# Substitutions in a minibinder directed at a DUF1320 domain-containing protein

A surface that mixes hydrocarbon with charge poses an awkward problem for a binder, which must shield the nonpolar groups from water without leaving buried charges unpaired. The largely helical site considered here, on a DUF1320 domain-containing protein from Lentisphaerota, is such a surface, with leucine and phenylalanine side chains lying among basic and acidic ones.

Target sequence: MGNYLDYGTLEQRMTAVRLQALCNVEGAELTGLAAAVIERAEALVDSFAAVRYQVPMTRNELLEEWTLRIAEYELYKRGPGGAVPEKIRESYRECLDRLADLSAGKLQFSTAVSQPASARGQSLDVPGGESFFDSKSMNGY

Starting binder, 71 residues: MTEEEKENKREARYYLLLALGYFFPEDAEEIIELIEEGKSDEEVVEEVSDKMVDEDDIELLKKLIKAILSL

Here is the predicted structure of the unmutated complex.
């Protein structure tokens, strides 16, 4: 579904019960609303990354976690009463700080961020395969 | 500045403006106008934040505008 975050991963982090309570809908409508929240969260990540990187970037656990934190925050904020738990708010604020660091060049991804085992200075380990095709097919799992 | 660098900055600006539309849909047009007038990030935030009660939204806006102006 998303470039950095799948619905199943969001559901696992928050649980189905919590998602239903925050969204106040079920079934296909819940999935559609969650997909829209994921899309917004990924757009935010990409907006900061695009200052210094081609987007979407090769998926990794850090991009997934940033997208998770933003999506979780947005789900609480839209929920009944708009109350966001302090830990979720702090997690979101930390994420925004890291995204700002990414855009400013204070935080950097290596070009080989597509796989943790091959990330160490390996931007050309798949020069012809670093393209659109290899990133998407590998990160499908 | 090379042609590739110009293209990259145009793409970055596109994504940042898109994020403004997603997160600040009612204010995005005003924010863009203020940026085009040459206002600083602090000036833009000050003029728009009177309508915002959420400190987290203000913080996000500051970071987005700062990123746009860095291009």
């Amino acid at each position: 579904m998303g470039n950095y975050l799948d619905y199943g991963t969001l559901e696992q982090r928050m649980t189905a019960v919590r998602l239903q309570a925050l969204c106040n809908v079920e079934g296909a409508e819940l999935t559609g609303l969650a997909a829209a929240v994921i899309e917004r969260a990924e757009a935010l990540v990409d907006s900061f990354a695009a200052v210094r990187y081609q987007v979407p970037m090769t998926r990794n656990e850090l991009l997934e976690e940033w997208t998770l934190r933003i999506a979780e925050y947005e789900l609480y904020k839209r929920g009944p009463g708009g109350a966001v738990p302090e830990k979720i708010r702090e997690s979101y604020r930390e994420c925004l700080d890291r995204l700002a660091d990414l855009s400013a060049g204070k935080l950097q991804f290596s070009t080989a961020v597509s796989q943790p085992a091959s990330a160490r200075g390996q931007s050309l380990d798949v020069p012809g395969g670093e393209s659109f095709f290899d990133s998407k097919s590998m990160n499908g799992y | 500045m090379t042609e590739e660098e110009k293209e990259n900055k145009r793409e970055a600006r596109y994504y940042l403006l898109l994020a403004l539309g997603y997160f600040f849909p009612e204010d995005a047009e005003e924010i863009i106008e203020l940026i085009e007038e040459g206002k600083s990030d602090e000036e833009v935030v000050e003029e728009v934040s009177d309508k915002m009660v959420d400190e987290d939204d203000i913080e996000l806006l500051k970071k987005l505008i700062k990123a746009i102006l860095s291009l």

All structures and outcomes below were computed, and none was measured in a laboratory. The binder met the target mainly through its first and fourth helices, and each variant was compared with the running best, initially the starting design.

## K63->V

Binder K63, in the fourth helix, lay against target F48, L96, D97 and A100 and formed a salt bridge with D97. The substitution was predicted to be very harmful. Valine still touched F48 and A100 but reached neither L96 nor D97. New contacts from binder Y15 to the backbone at target S47 and from binder E59 to target L96 did not compensate. Lysine probably served twice over, as a long nonpolar stem and as a charged tip.

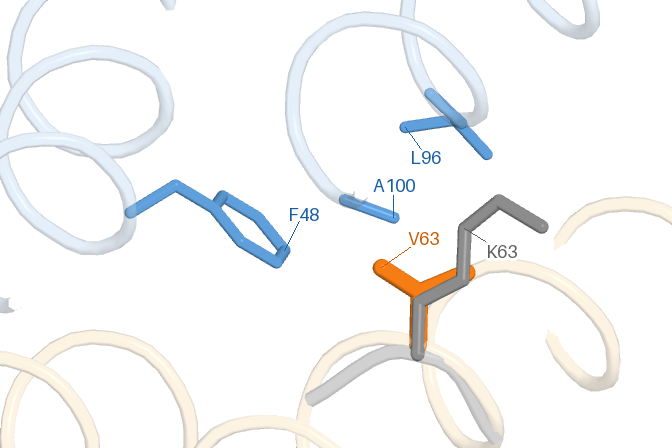
K63->V near target F48, L96 and A100, with the old side chain in gray, the new one in orange and target residues in blue. Throughout, dashed lines are the polar contacts of just the one model drawn; the discussion ignores those that don't recur across predictions.

## E55->Q

Binder E55, also in the fourth helix, only grazed target R93. Its replacement by the corresponding amide was predicted to be harmless, with no gain either. Glutamine made no lasting contact with the target, and binder E59 no longer sat close to the like charge of target D97. This peripheral carboxylate apparently contributed little, and E55 was retained.

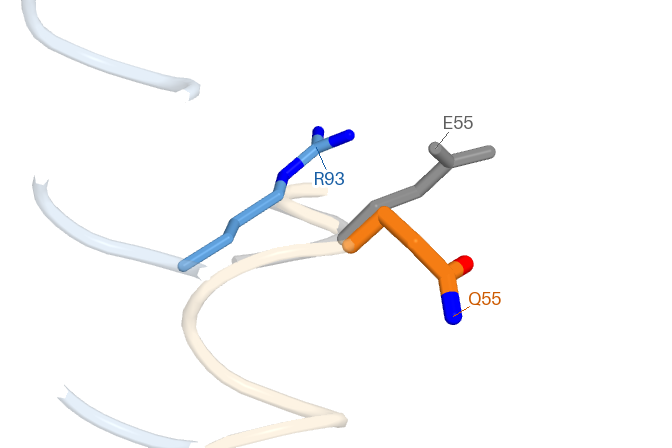
E55->Q shown with target R93.

## F23->L

In the first helix, binder F23 rested against target R40 and L44. Leucine here was predicted to be severely harmful, and the binder could no longer be placed on the target with confidence. Hydrophobicity alone thus seemed insufficient. A broad, flat ring may cover the arginine stem and the neighboring leucine in a way that a smaller, branched side chain cannot.

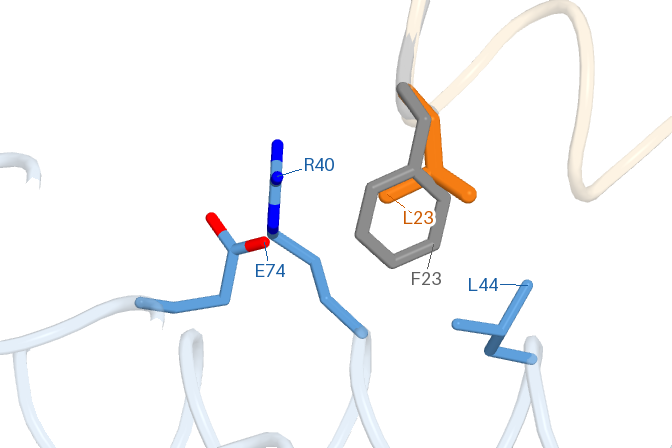
F23->L shown with target R40, L44 and E74.

## A12->V

The methyl group of binder A12, in the first helix, met target A50. Enlarging it was predicted to be strongly harmful. Valine touched both A50 and V51 of the target, and binder N8 gained a contact with target Q115, but the binder moved. An alanine pair lets helices approach closely, so the added bulk probably disturbed the fit more than the new contacts could repay.

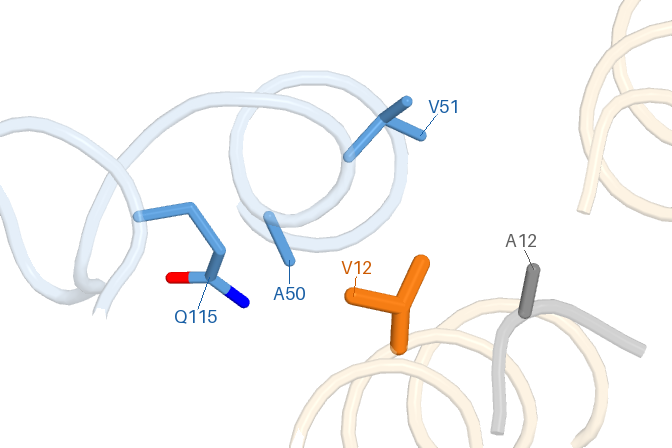
A12->V shown with target A50, V51 and Q115.

## K63->N

This variant placed a short amide where binder K63 had spanned target F48, L96, D97 and A100. The effect was predicted to be very harmful. Asparagine kept only the F48 contact, and the binder settled in a different position. Like valine, it lacked both the length and the charge needed to pair with D97, which suggested a shared cause.

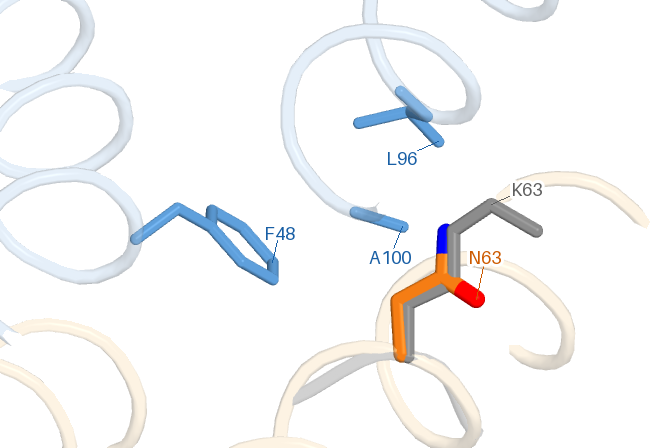
K63->N shown with target F48, L96 and A100.

## K63->E

Glutamate reversed the charge of binder K63, which paired with target D97 and lay across F48, L96 and A100. It was predicted to be harmful, though less so than valine or asparagine. Only the contact with F48 remained. Loss of the lysine's reach and salt bridge could account for all three results, but the contacts did not explain why the acid was the mildest.

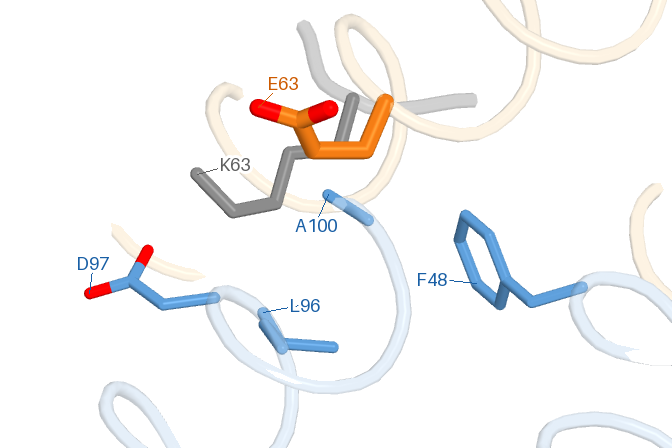
K63->E shown with target F48, L96, D97 and A100.

## E59->D

Binder E59, in the fourth helix, leaned on target R93 while lying near the negative charge of target D97. Shortening it was predicted to be harmless but brought no advantage, so E59 stayed. Aspartate lost the R93 contact and remained near D97, with some repositioning of the binder. The contact with R93 therefore appeared dispensable.

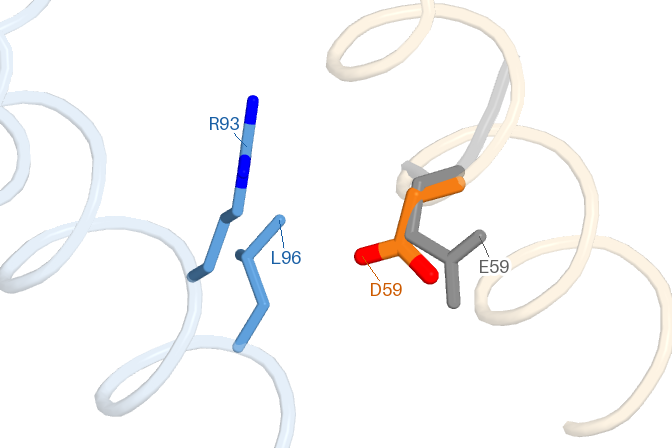
E59->D shown with target R93 and L96.

## D57->H

Binder D57, near the start of the fourth helix, formed a salt bridge with target K77. Histidine was predicted to be helpful, and this variant became the running best. The binder shifted, and H57 had no persistent partner on the target, so the contacts did not explain the gain. One possibility is that binder D54 already satisfied K77, making another nearby carboxylate unnecessary.

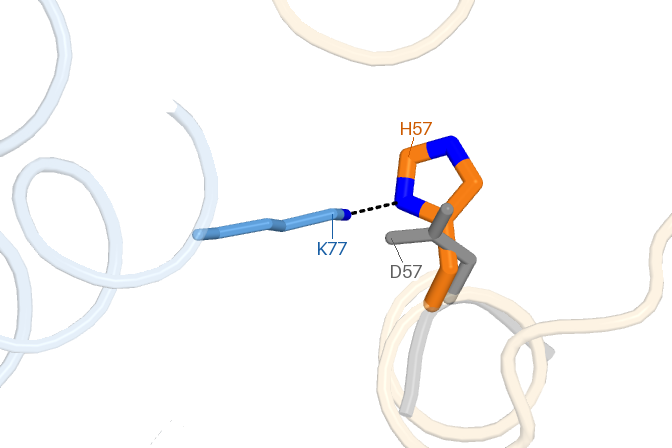
D57->H shown with target K77.

## L60->V

With H57 now in place, the next substitution fell on binder L60, which sat in the fourth helix against target L44 and L96. Valine was predicted to be very harmful, leaving no reliable model of the complex. Being shorter and branched close to the backbone, it probably could not fill the space between the target leucines. It is also less suited to helices than leucine.

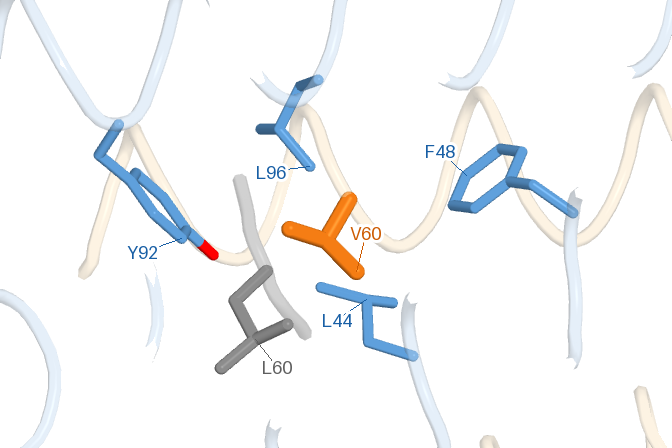
L60->V shown with target L44, F48, Y92 and L96.

## M1->F

Binder M1, at the amino terminus, had no regular contact with the target. An aromatic residue there was predicted to be harmless, neither improving nor weakening the design. Phenylalanine likewise found no partner, although the binder's placement changed. The position was probably too remote to matter, and methionine was kept.

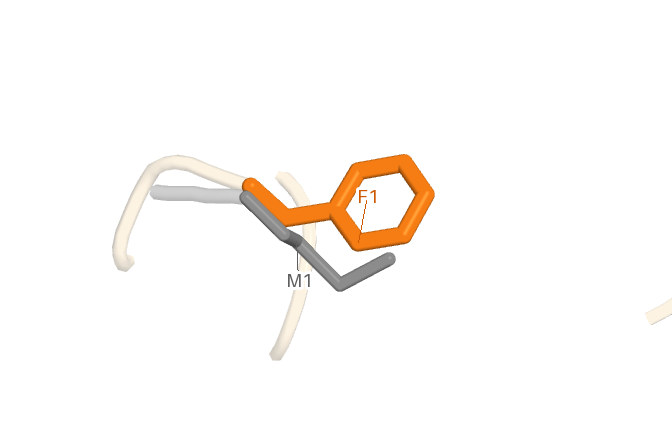
M1->F, with no target residue near enough to be drawn.

## D54->Y

From the loop preceding the fourth helix, binder D54 made a salt bridge with target K77. For tyrosine, the change was predicted to be markedly harmful. The new side chain only brushed K77 and the binder moved, bringing its H57 against K77 while its L64 lost a contact with target L44. With D57 already gone, K77 had lost its remaining acidic partner on the binder, a plausible source of the penalty.

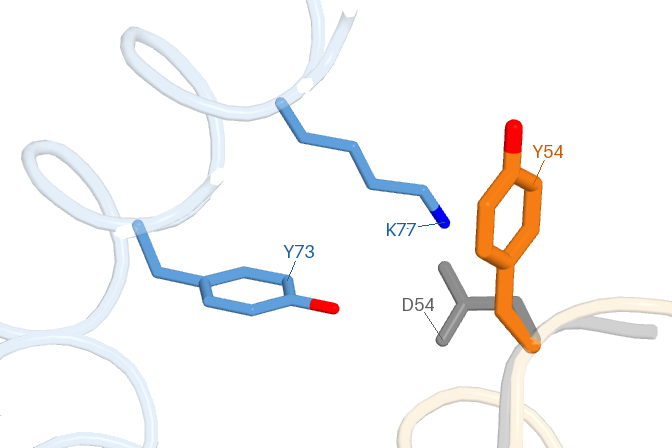
D54->Y shown with target Y73 and K77.

## L60->F

This substitution enlarged binder L60, the residue resting on target L44 and L96. It was predicted to be severely harmful, and no dependable binding arrangement emerged. Since both a smaller and a larger hydrophobic residue fared badly, the position seemed to select for shape, with leucine fitting a space that valine would underfill and phenylalanine would crowd.

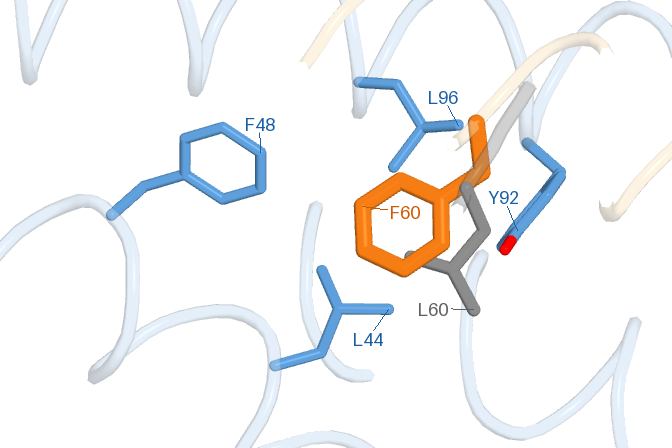
L60->F shown with target L44, F48, Y92 and L96.

## D56->F

Binder D56, in the fourth helix, hydrogen-bonded to target Y73 and formed salt bridges with target R89 and R93. Phenylalanine was predicted to be very harmful. Its ring lay against target Y73, R89, Y92 and R93 in a displaced complex. Binder D54 picked up a hydrogen bond to Y73 and binder E55 a salt bridge with R93, while binder E59 lost touch with R93. Neither the ring's contacts nor these rearrangements seemed able to replace a carboxylate held between arginines and a hydroxyl group.

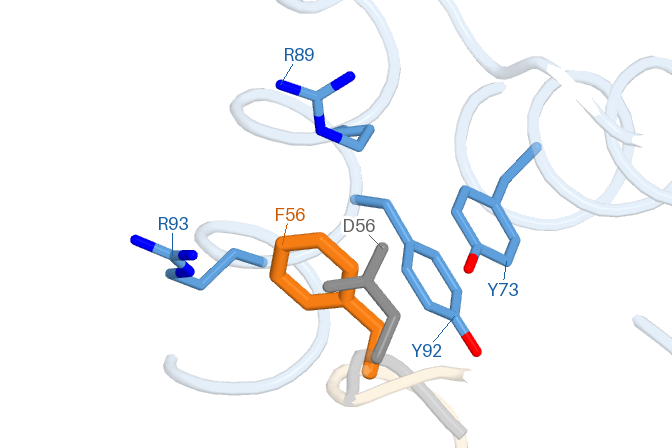
D56->F shown with target Y73, R89, Y92 and R93.

## E36->D

Binder E36 lay in the second helix and did not consistently touch the target. Removing one methylene was predicted to be helpful, and the variant, which also carried H57, became the running best. Aspartate made no stable contact either, although the binder's position changed. The contacts offered no explanation, and any effect was presumably indirect.

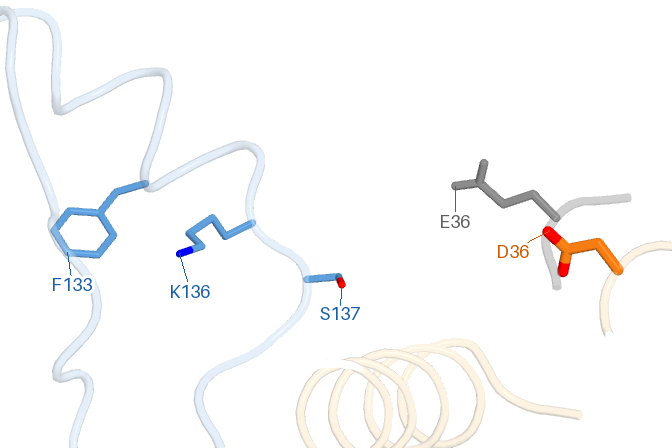
E36->D shown with target F133, K136 and S137.

## Y15->N

In the first helix, binder Y15 extended over target S47, A50 and V55. Against the running best, now containing H57 and D36, asparagine was predicted to be strongly harmful. It still met S47 and A50 but fell short of V55. The tyrosine ring probably covered this shallow, partly nonpolar surface more fully than a small amide could.

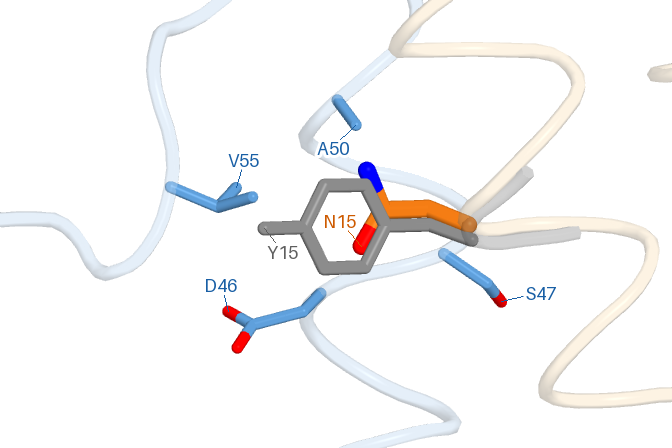
Y15->N shown with target D46, S47, A50 and V55.

## L64->Y

Binder L64, one helical turn beyond L60, contacted target L44 and F48 in the running best. The substitution was predicted to be very harmful, and the binder's location on the target became uncertain. Tyrosine was probably too large for this nonpolar space, and its hydroxyl group may have lacked a partner there.

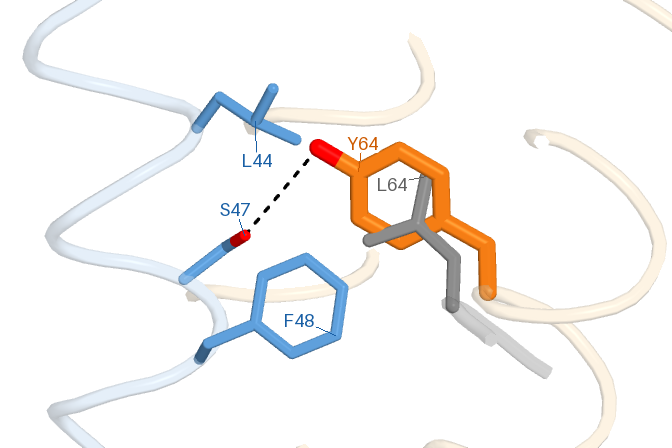
L64->Y shown with target L44, S47 and F48.

## The resulting design: D57->H + E36->D

The best design overall carried D57->H + E36->D. It was predicted to improve on the starting binder, and its interface was modelled with confidence.

Final binder sequence: MTEEEKENKREARYYLLLALGYFFPEDAEEIIELIDEGKSDEEVVEEVSDKMVDEDHIELLKKLIKAILSL

Neither new side chain made a persistent contact with the target. The original interface was largely preserved, with added contacts from binder F23, L64 and L71 to target E74, L44 and V51, respectively.

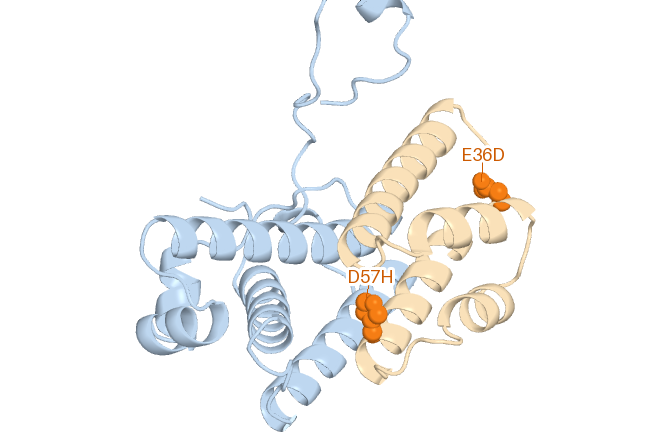
The final complex, with the target in pale blue, the binder in pale orange and the substituted side chains H57 and D36 as orange spheres.

## What the target asks of a binder

The predictions favored closely fitted nonpolar side chains over target L44, F48 and L96, namely leucines at binder positions 60 and 64 and phenylalanine at 23, which also covered target R40. Along target S47, A50 and V55, they favored the ring of binder Y15 beside a small residue at binder position 12. Binder L16, Y22 and A67 also sat in the interface but were not varied.

Around this core, the predictions favored specific charge pairs: binder D56 with target R89 and R93, binder D54 with target K77, and the long binder K63 with target D97. Not every salt bridge was needed, since histidine was preferred to aspartate at binder position 57. Binder positions 1, 55 and 59 tolerated the substitutions tried, and aspartate was preferred at 36 for no evident reason.

The changes to avoid, by these predictions, were added bulk at binder positions 12, 60 and 64, smaller side chains at 15, 23, 60 and 63, and aromatic rings in place of the paired carboxylates at 54 and 56.